# Reading a minibinder's interface with a MaoC-like protein

The target is a MaoC-like protein from Actinomycetes, or possibly one domain of it. Its binding site consists of a strand and the helices and loops beside it.

Target sequence: MIGNIEPAAGAEIEPVVLHTDPTRVQRFGATTHNAHRIHYDTAYARAEGLADRVVMAQLHGTLFFRAATRYVGDPDAVLSVGWQNRAPAYVGTTLTVTGTVREVHDDRIVLGLEERDSDGTLCAAGEAVVARR

Starting minibinder, 84 residues: MEEQTFTIEILGKEGLGLSSEAEELLFLAALLLMLLVDEGETEYSAADVVRSLAGLEIEEFKDDRVRIRAIKKGNTYRIIIEFR

Predicted structure:
Amino acid sequence: MIGNIEPAAGAEIEPVVLHTDPTRVQRFGATTHNAHRIHYDTAYARAEGLADRVVMAQLHGTLFFRAATRYVGDPDAVLSVGWQNRAPAYVGTTLTVTGTVREVHDDRIVLGLEERDSDGTLCAAGEAVVARR
Amino acid sequence: MEEQTFTIEILGKEGLGLSSEAEELLFLAALLLMLLVDEGETEYSAADVVRSLAGLEIEEFKDDRVRIRAIKKGNTYRIIIEFR
């Protein structure tokens, strides 16, 4: 069903939601070989000037990739994913990726993406490009 | 927190049907390279990166079929995955 939706600029995509419990963040860090202490050590993160442990930038990219694959229904159709960090996302928050169809071309669709935490803070903004299927 | 820009771009994938596992591993390889690369451009075989990451031999990546270029310029990271 999702892959049969006719694209239109301005259309909203299905959101991606992830609760960032400490265990999940630690598993993601282990899988991506990211052992920086700001992701699992609260005292260390606070000494570095952060309010708490932070979610790694790579997790934001993973959620944007998931949003693109869910939209197009086929990970093989994703042509690019790009993002920029805006504000820290603290471990324990629920991250929600939302987006819209930004551009529709003959061969590809450009998605505009935003990721917000439980407080509504914009944590990351980006773009994905998918092939038309 | 340091502002960083990340892009993962896939070229030459026309008609190639990768398994979901292979797609996931390529994405993980791109994420790993963002952590490891020095300033400038470095090129890798996707097969070598995936072997290092997961200890797996993936048929779709054999014979240097998939190349990964990692480009770091300051706080900007661009990973280009190219199918040959």

The binder's first strand pairs with target residues L79 to N85. Its first helix lies across the neighboring target surface, running from P75 and D76, past F65, to Q58 and the stretch from T31 to N34.

All structures and binding changes here are a computational model's predictions, not experimental observations. Each mutant is made from, and compared with, the best design so far, called the working design.

## The helix near target T32 and H33

L35S replaces a leucine in the binder's first helix that rests against target N34 and Q58. Grafting it onto the starting design is predicted to greatly improve its grip on the target, and the mutant becomes the working design.

S35 hydrogen-bonds to target Q58 and the backbone of T32. The likely lesson is that this spot is polar: leucine covers groups that need hydrogen-bond partners, whereas a small hydroxyl side chain can satisfy them.

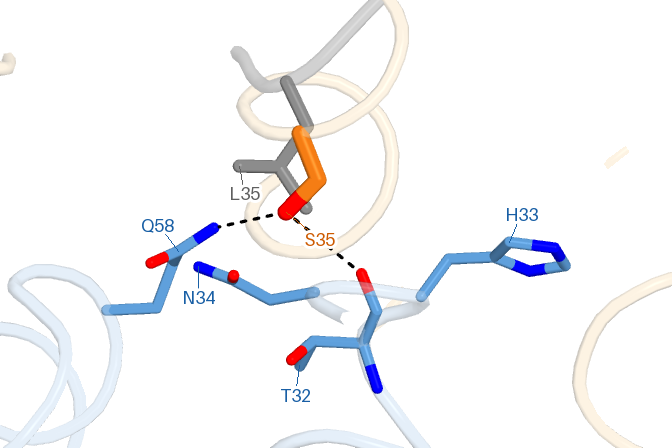
L35S beside target T32, H33, N34 and Q58, with the old side chain gray, the new one orange and target residues blue. These views use one predicted model apiece and draw its polar contacts as dashes; some don't hold up in repeat predictions, and the text doesn't count them.

The next mutant combines L18V and L32A. Binder L18, in a loop, only grazes target D76, while the helix residue L32 lies against target T32 and H33. The model's guess is that the pair strengthens binding, so both are carried forward.

V18 stays at the fringe of D76, and A32 keeps T32 but lets go of H33. Binder L53 now reaches H33, while binder L31 and F27 gain target T32 and T62, respectively. The smaller alanine may let the helix settle closer, though neither mutation can be credited alone.

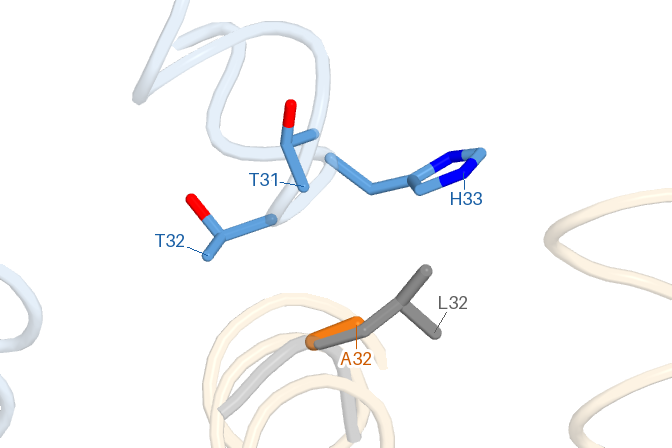
L32A with target T31, T32 and H33.

## The strand and helix around target W83

Q4I and L31T come together. Binder Q4, just before the first strand, hydrogen-bonds to target N85 through both backbone and side chain. Binder L31 sits among target T32, Q58 and W83, with a backbone hydrogen bond to Q58. Applied to this binder, the pair is predicted to be detrimental to binding and is dropped.

I4 loses the bonds to N85, and T31 retains only its packing against Q58. Either the missing hydrogen bonds or the reduced nonpolar contact could be responsible.

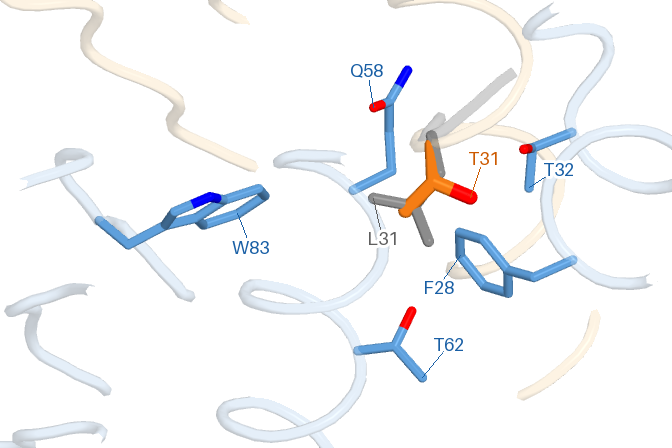
L31T among target F28, T32, Q58, T62 and W83.

I8W changes a binder strand residue whose backbone pairs with target V81 and whose side chain touches W83. Per the model, it probably lowers affinity for the target, so I8 stays.

W8 keeps the backbone pairing and reaches target F65, V78, S80 and V81, but leaves W83. The large ring may not fit where isoleucine does, and touching more residues need not mean fitting better.

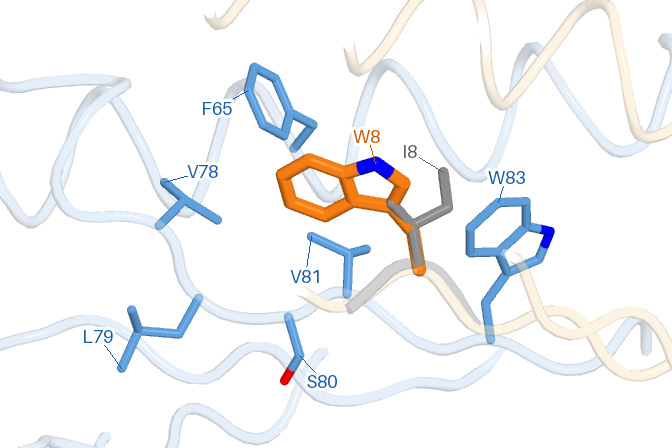
I8W with target F65, V78 to V81, and W83.

L31P alters the binder leucine that contacts target T32, Q58 and W83. From what the model says, it likely diminishes binding a great deal, and it is discarded.

P31 still touches T32 and Q58 but loses W83 and the hydrogen bond to Q58, and binder F27 leaves target G61. Proline lacks the amide hydrogen a helix relies on, so it probably distorts the helix too. Like threonine, it seems too short to reach W83.

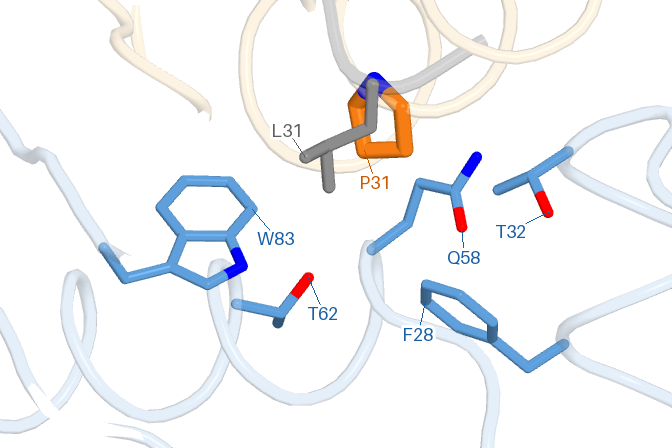
L31P among target F28, T32, Q58, T62 and W83.

## The surface around target F65, P75 and D76

G17K is paired with F27R. The binder's loop residue G17 skims target D76, and its helix residue F27 covers target G61, T62 and F65. Relative to the working design, the pair is predicted to be about neutral for binding, and neither is kept.

K17 forms a salt bridge with target D74. R27 stays on F65 and hydrogen-bonds to target T69 and the backbone of P75, while binder K13 loses its bond to the D76 backbone. The polar gains may simply offset that loss and the ring's packing.

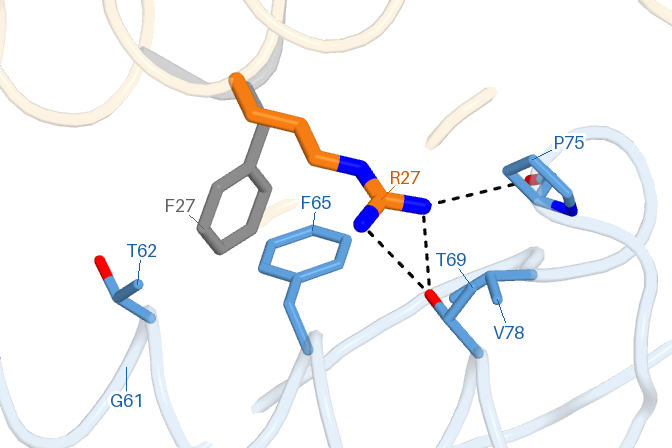
F27R with target G61, T62, F65, T69, P75 and V78.

E23I replaces a glutamate early in the binder's helix that lies against target P75 and D76, close to the latter's negative charge. Grafting it onto the working design improves its predicted grip, and it is carried forward.

I23 keeps both neighbors and adds target F65. Binder E24 also meets F65, the backbone of binder V18 bonds to D76, and binder E9 touches target S80. Isoleucine plausibly helps by removing charge repulsion and offering a nonpolar surface to the proline and phenylalanine rings.

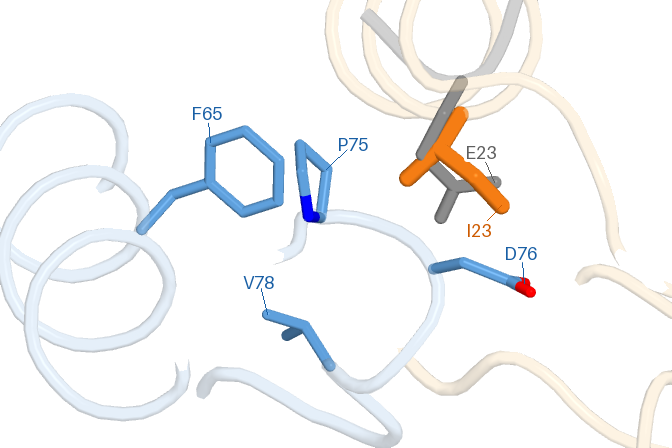
E23I with target F65, P75, D76 and V78.

V18K and E24W alter the binder loop residue now bonded to target D76 and the helix residue touching target F65. The model's guess is that together they weaken binding, so the working design stands.

K18 preserves the backbone bond. W24 spreads over target T62, F65, R66 and P75, but binder I23 loses F65 and binder F27 loses target V81. Tryptophan may crowd out well-placed neighbors, although the lysine could also contribute.

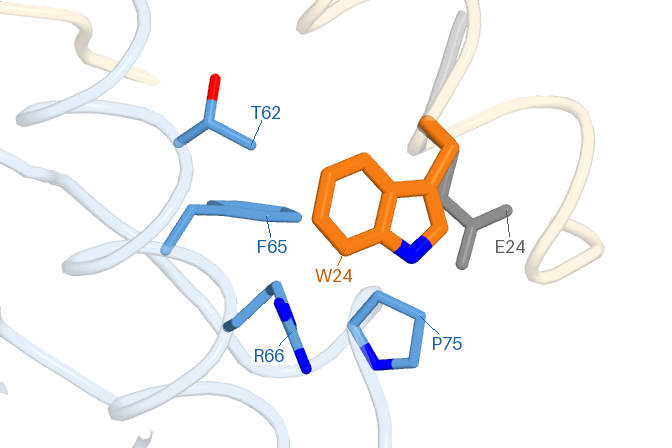
E24W with target T62, F65, R66 and P75.

## The target loop at H33 and N34

L36P changes a binder helix residue that leans on target H33. Applied here, it is predicted to be detrimental to binding, and L36 stays.

P36 makes no lasting contact with the target. Binder S35 loses its bond to target T32 and its contact with N34, and binder L31 also leaves T32. Proline probably disturbs this turn of helix, displacing its neighbors.

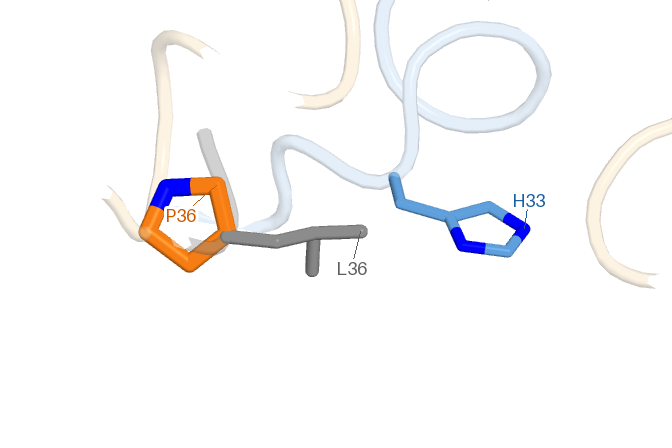
L36P beside target H33.

S35L restores the starting leucine in place of the binder serine that touches target N34 and hydrogen-bonds to T32 and Q58. Per the model, it probably lowers affinity, so serine is retained.

Leucine rests against N34 and Q58 without those hydrogen bonds, and binder L36 loses target H33, although the backbone of binder L53 gains a bond to it. The preference for serine thus holds in both directions and in different backgrounds, supporting the polar explanation.

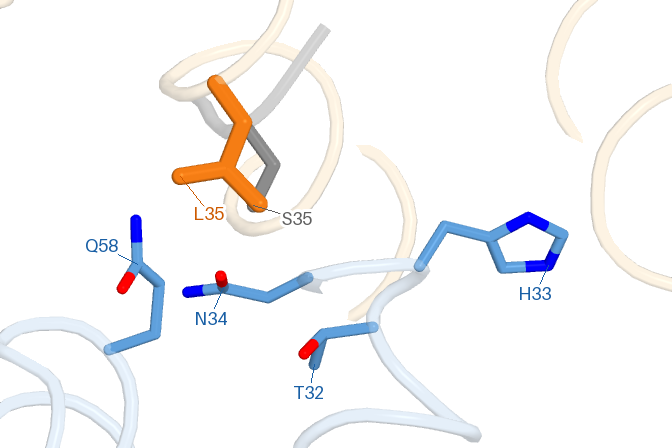
S35L with target T32, H33, N34 and Q58.

## The binder's loops

G17K now comes with E59D. Both sit in binder loops, G17 brushing target D76 and E59 having no settled target contact. From what the model says, the pair likely has no real effect on binding, and it is not adopted.

K17 only brushes D76 here, and D59 remains unengaged. The earlier salt bridge to target D74 does not recur, suggesting that it is not a dependable anchor.

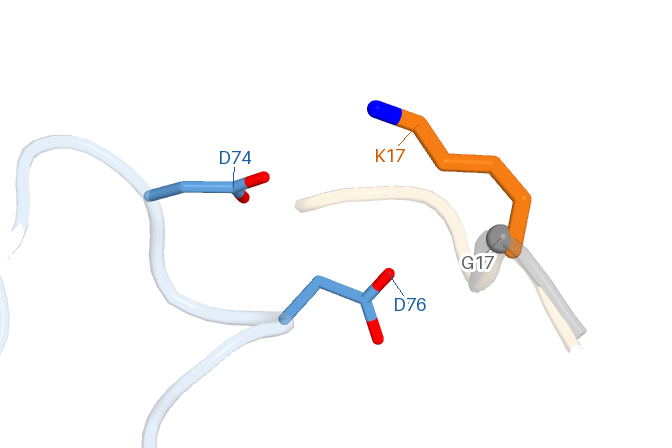
G17K near target D74 and D76.

Q4E puts a charge on the binder residue that hydrogen-bonds to target N85. Relative to the working design, it is expected to be neutral for binding, and Q4 stays.

E4 makes the same bonds, probably because glutamate matches glutamine in shape and can also accept a hydrogen bond.

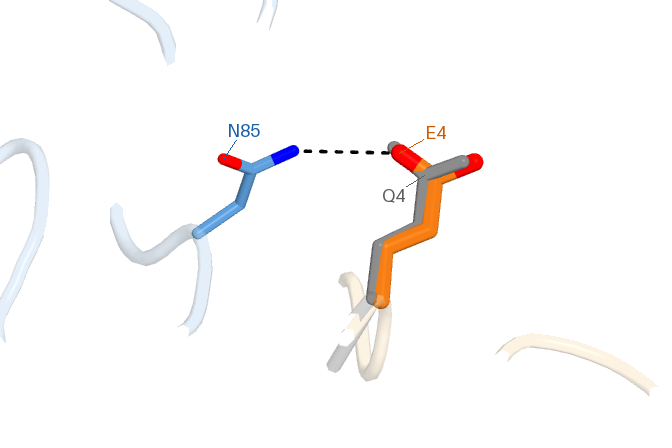
Q4E beside target N85.

E2D shortens a residue near the binder's N terminus that has no persistent partner on the target. Grafting it onto the working design leaves the predicted grip essentially unchanged, and it is set aside.

D2 finds no partner either, so there is presumably little to gain or lose.

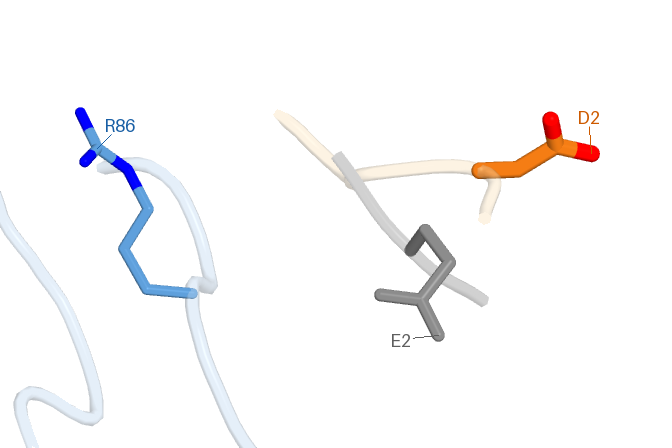
E2D with target R86.

## The binder's strands

F6Y adds a hydroxyl to a binder ring that sits against target A57 and W83, at a position whose backbone pairs with W83. Applied to this binder, it is predicted to be neutral, and F6 remains.

Y6 keeps all these contacts, which suggests that the hydroxyl is tolerated but adds little to the ring.

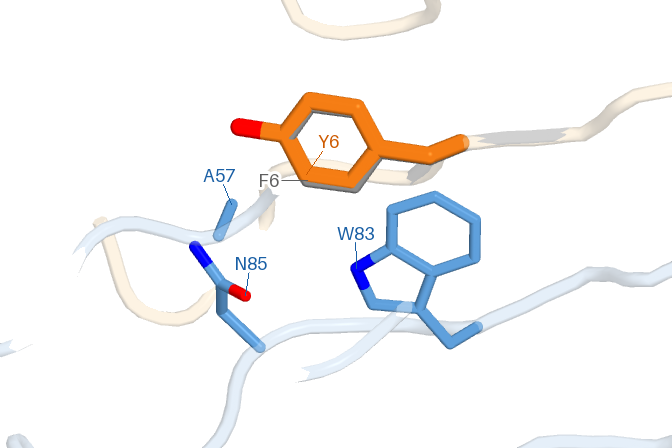
F6Y with target A57, W83 and N85.

I8Q places a polar side chain where the binder's isoleucine touches target W83 and pairs with V81. Per the model, it probably lowers affinity sharply, and it is rejected.

Q8 keeps the backbone bond but loses W83, as tryptophan does. Strand pairing alone appears insufficient, and putting an amide in nonpolar surroundings may explain the larger penalty.

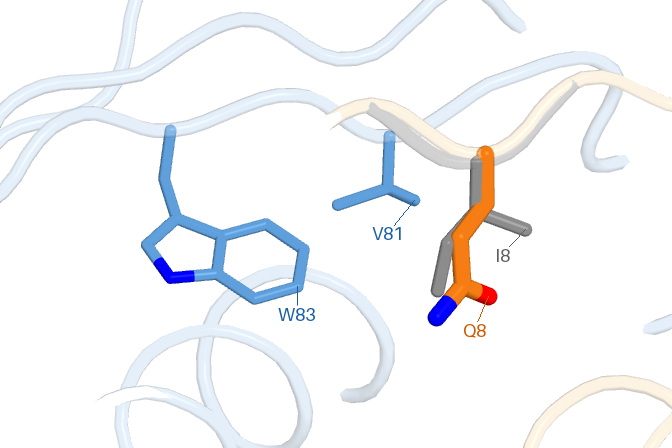
I8Q with target V81 and W83.

T42S trims a residue in the binder's second strand that makes no stable contact with the target. From what the model says, it likely does not alter affinity, so T42 stays.

S42 is also away from the interface, the probable reason. Binder E24 picks up target P75 without evident benefit.

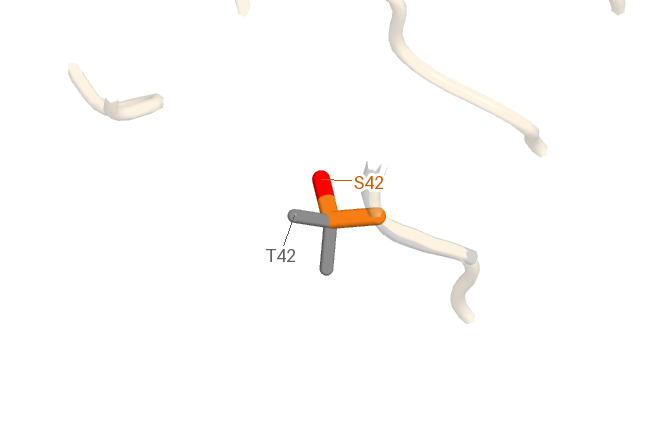
T42S, with no target residue close enough to draw.

## The whole interface

The best design carries L18V, E23I, L32A and L35S. It is predicted to bind far better than the starting design, and the model is confident in its interface.

Final sequence: MEEQTFTIEILGKEGLGVSSEAIELLFLAALALMSLVDEGETEYSAADVVRSLAGLEIEEFKDDRVRIRAIKKGNTYRIIIEFR

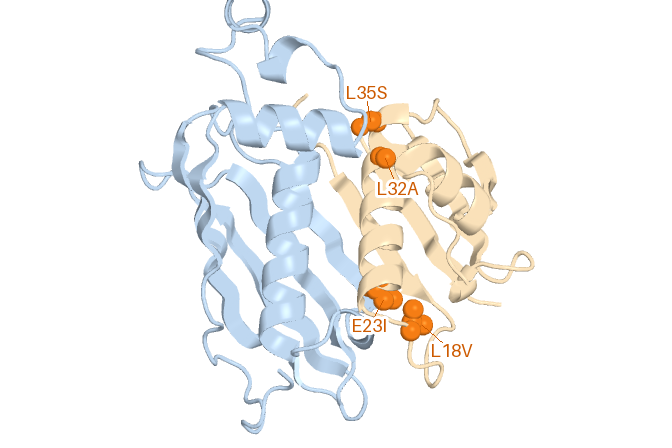
The final complex, with the target pale blue, the binder pale orange and side chains that differ from the start as orange spheres.

The predictions favor a binder whose backbone pairs with the target strand through positions 4, 6, 8 and 10, and whose nonpolar side chains surround target W83. That means an aromatic ring at 6, isoleucine at 8 and leucine at 31, alongside M34. Position 4 accepts glutamine or glutamate opposite target N85.

Along the binder's helix, they favor a small hydrogen-bonding side chain at 35 for target T32 and Q58, and a nonpolar one at 23 for target F65 and P75. Binder F27 and L36 add packing, though arginine at 27 is tolerated alongside G17K. Alanine at 32 and valine at 18 are supported only as a pair.

They disfavor proline in the contacting helix, a negative charge at 23 beside target D76, leucine at 35, and a polar or oversized residue at 8. Tryptophan at 24 is also suspect, while conservative changes away from the interface make little predicted difference.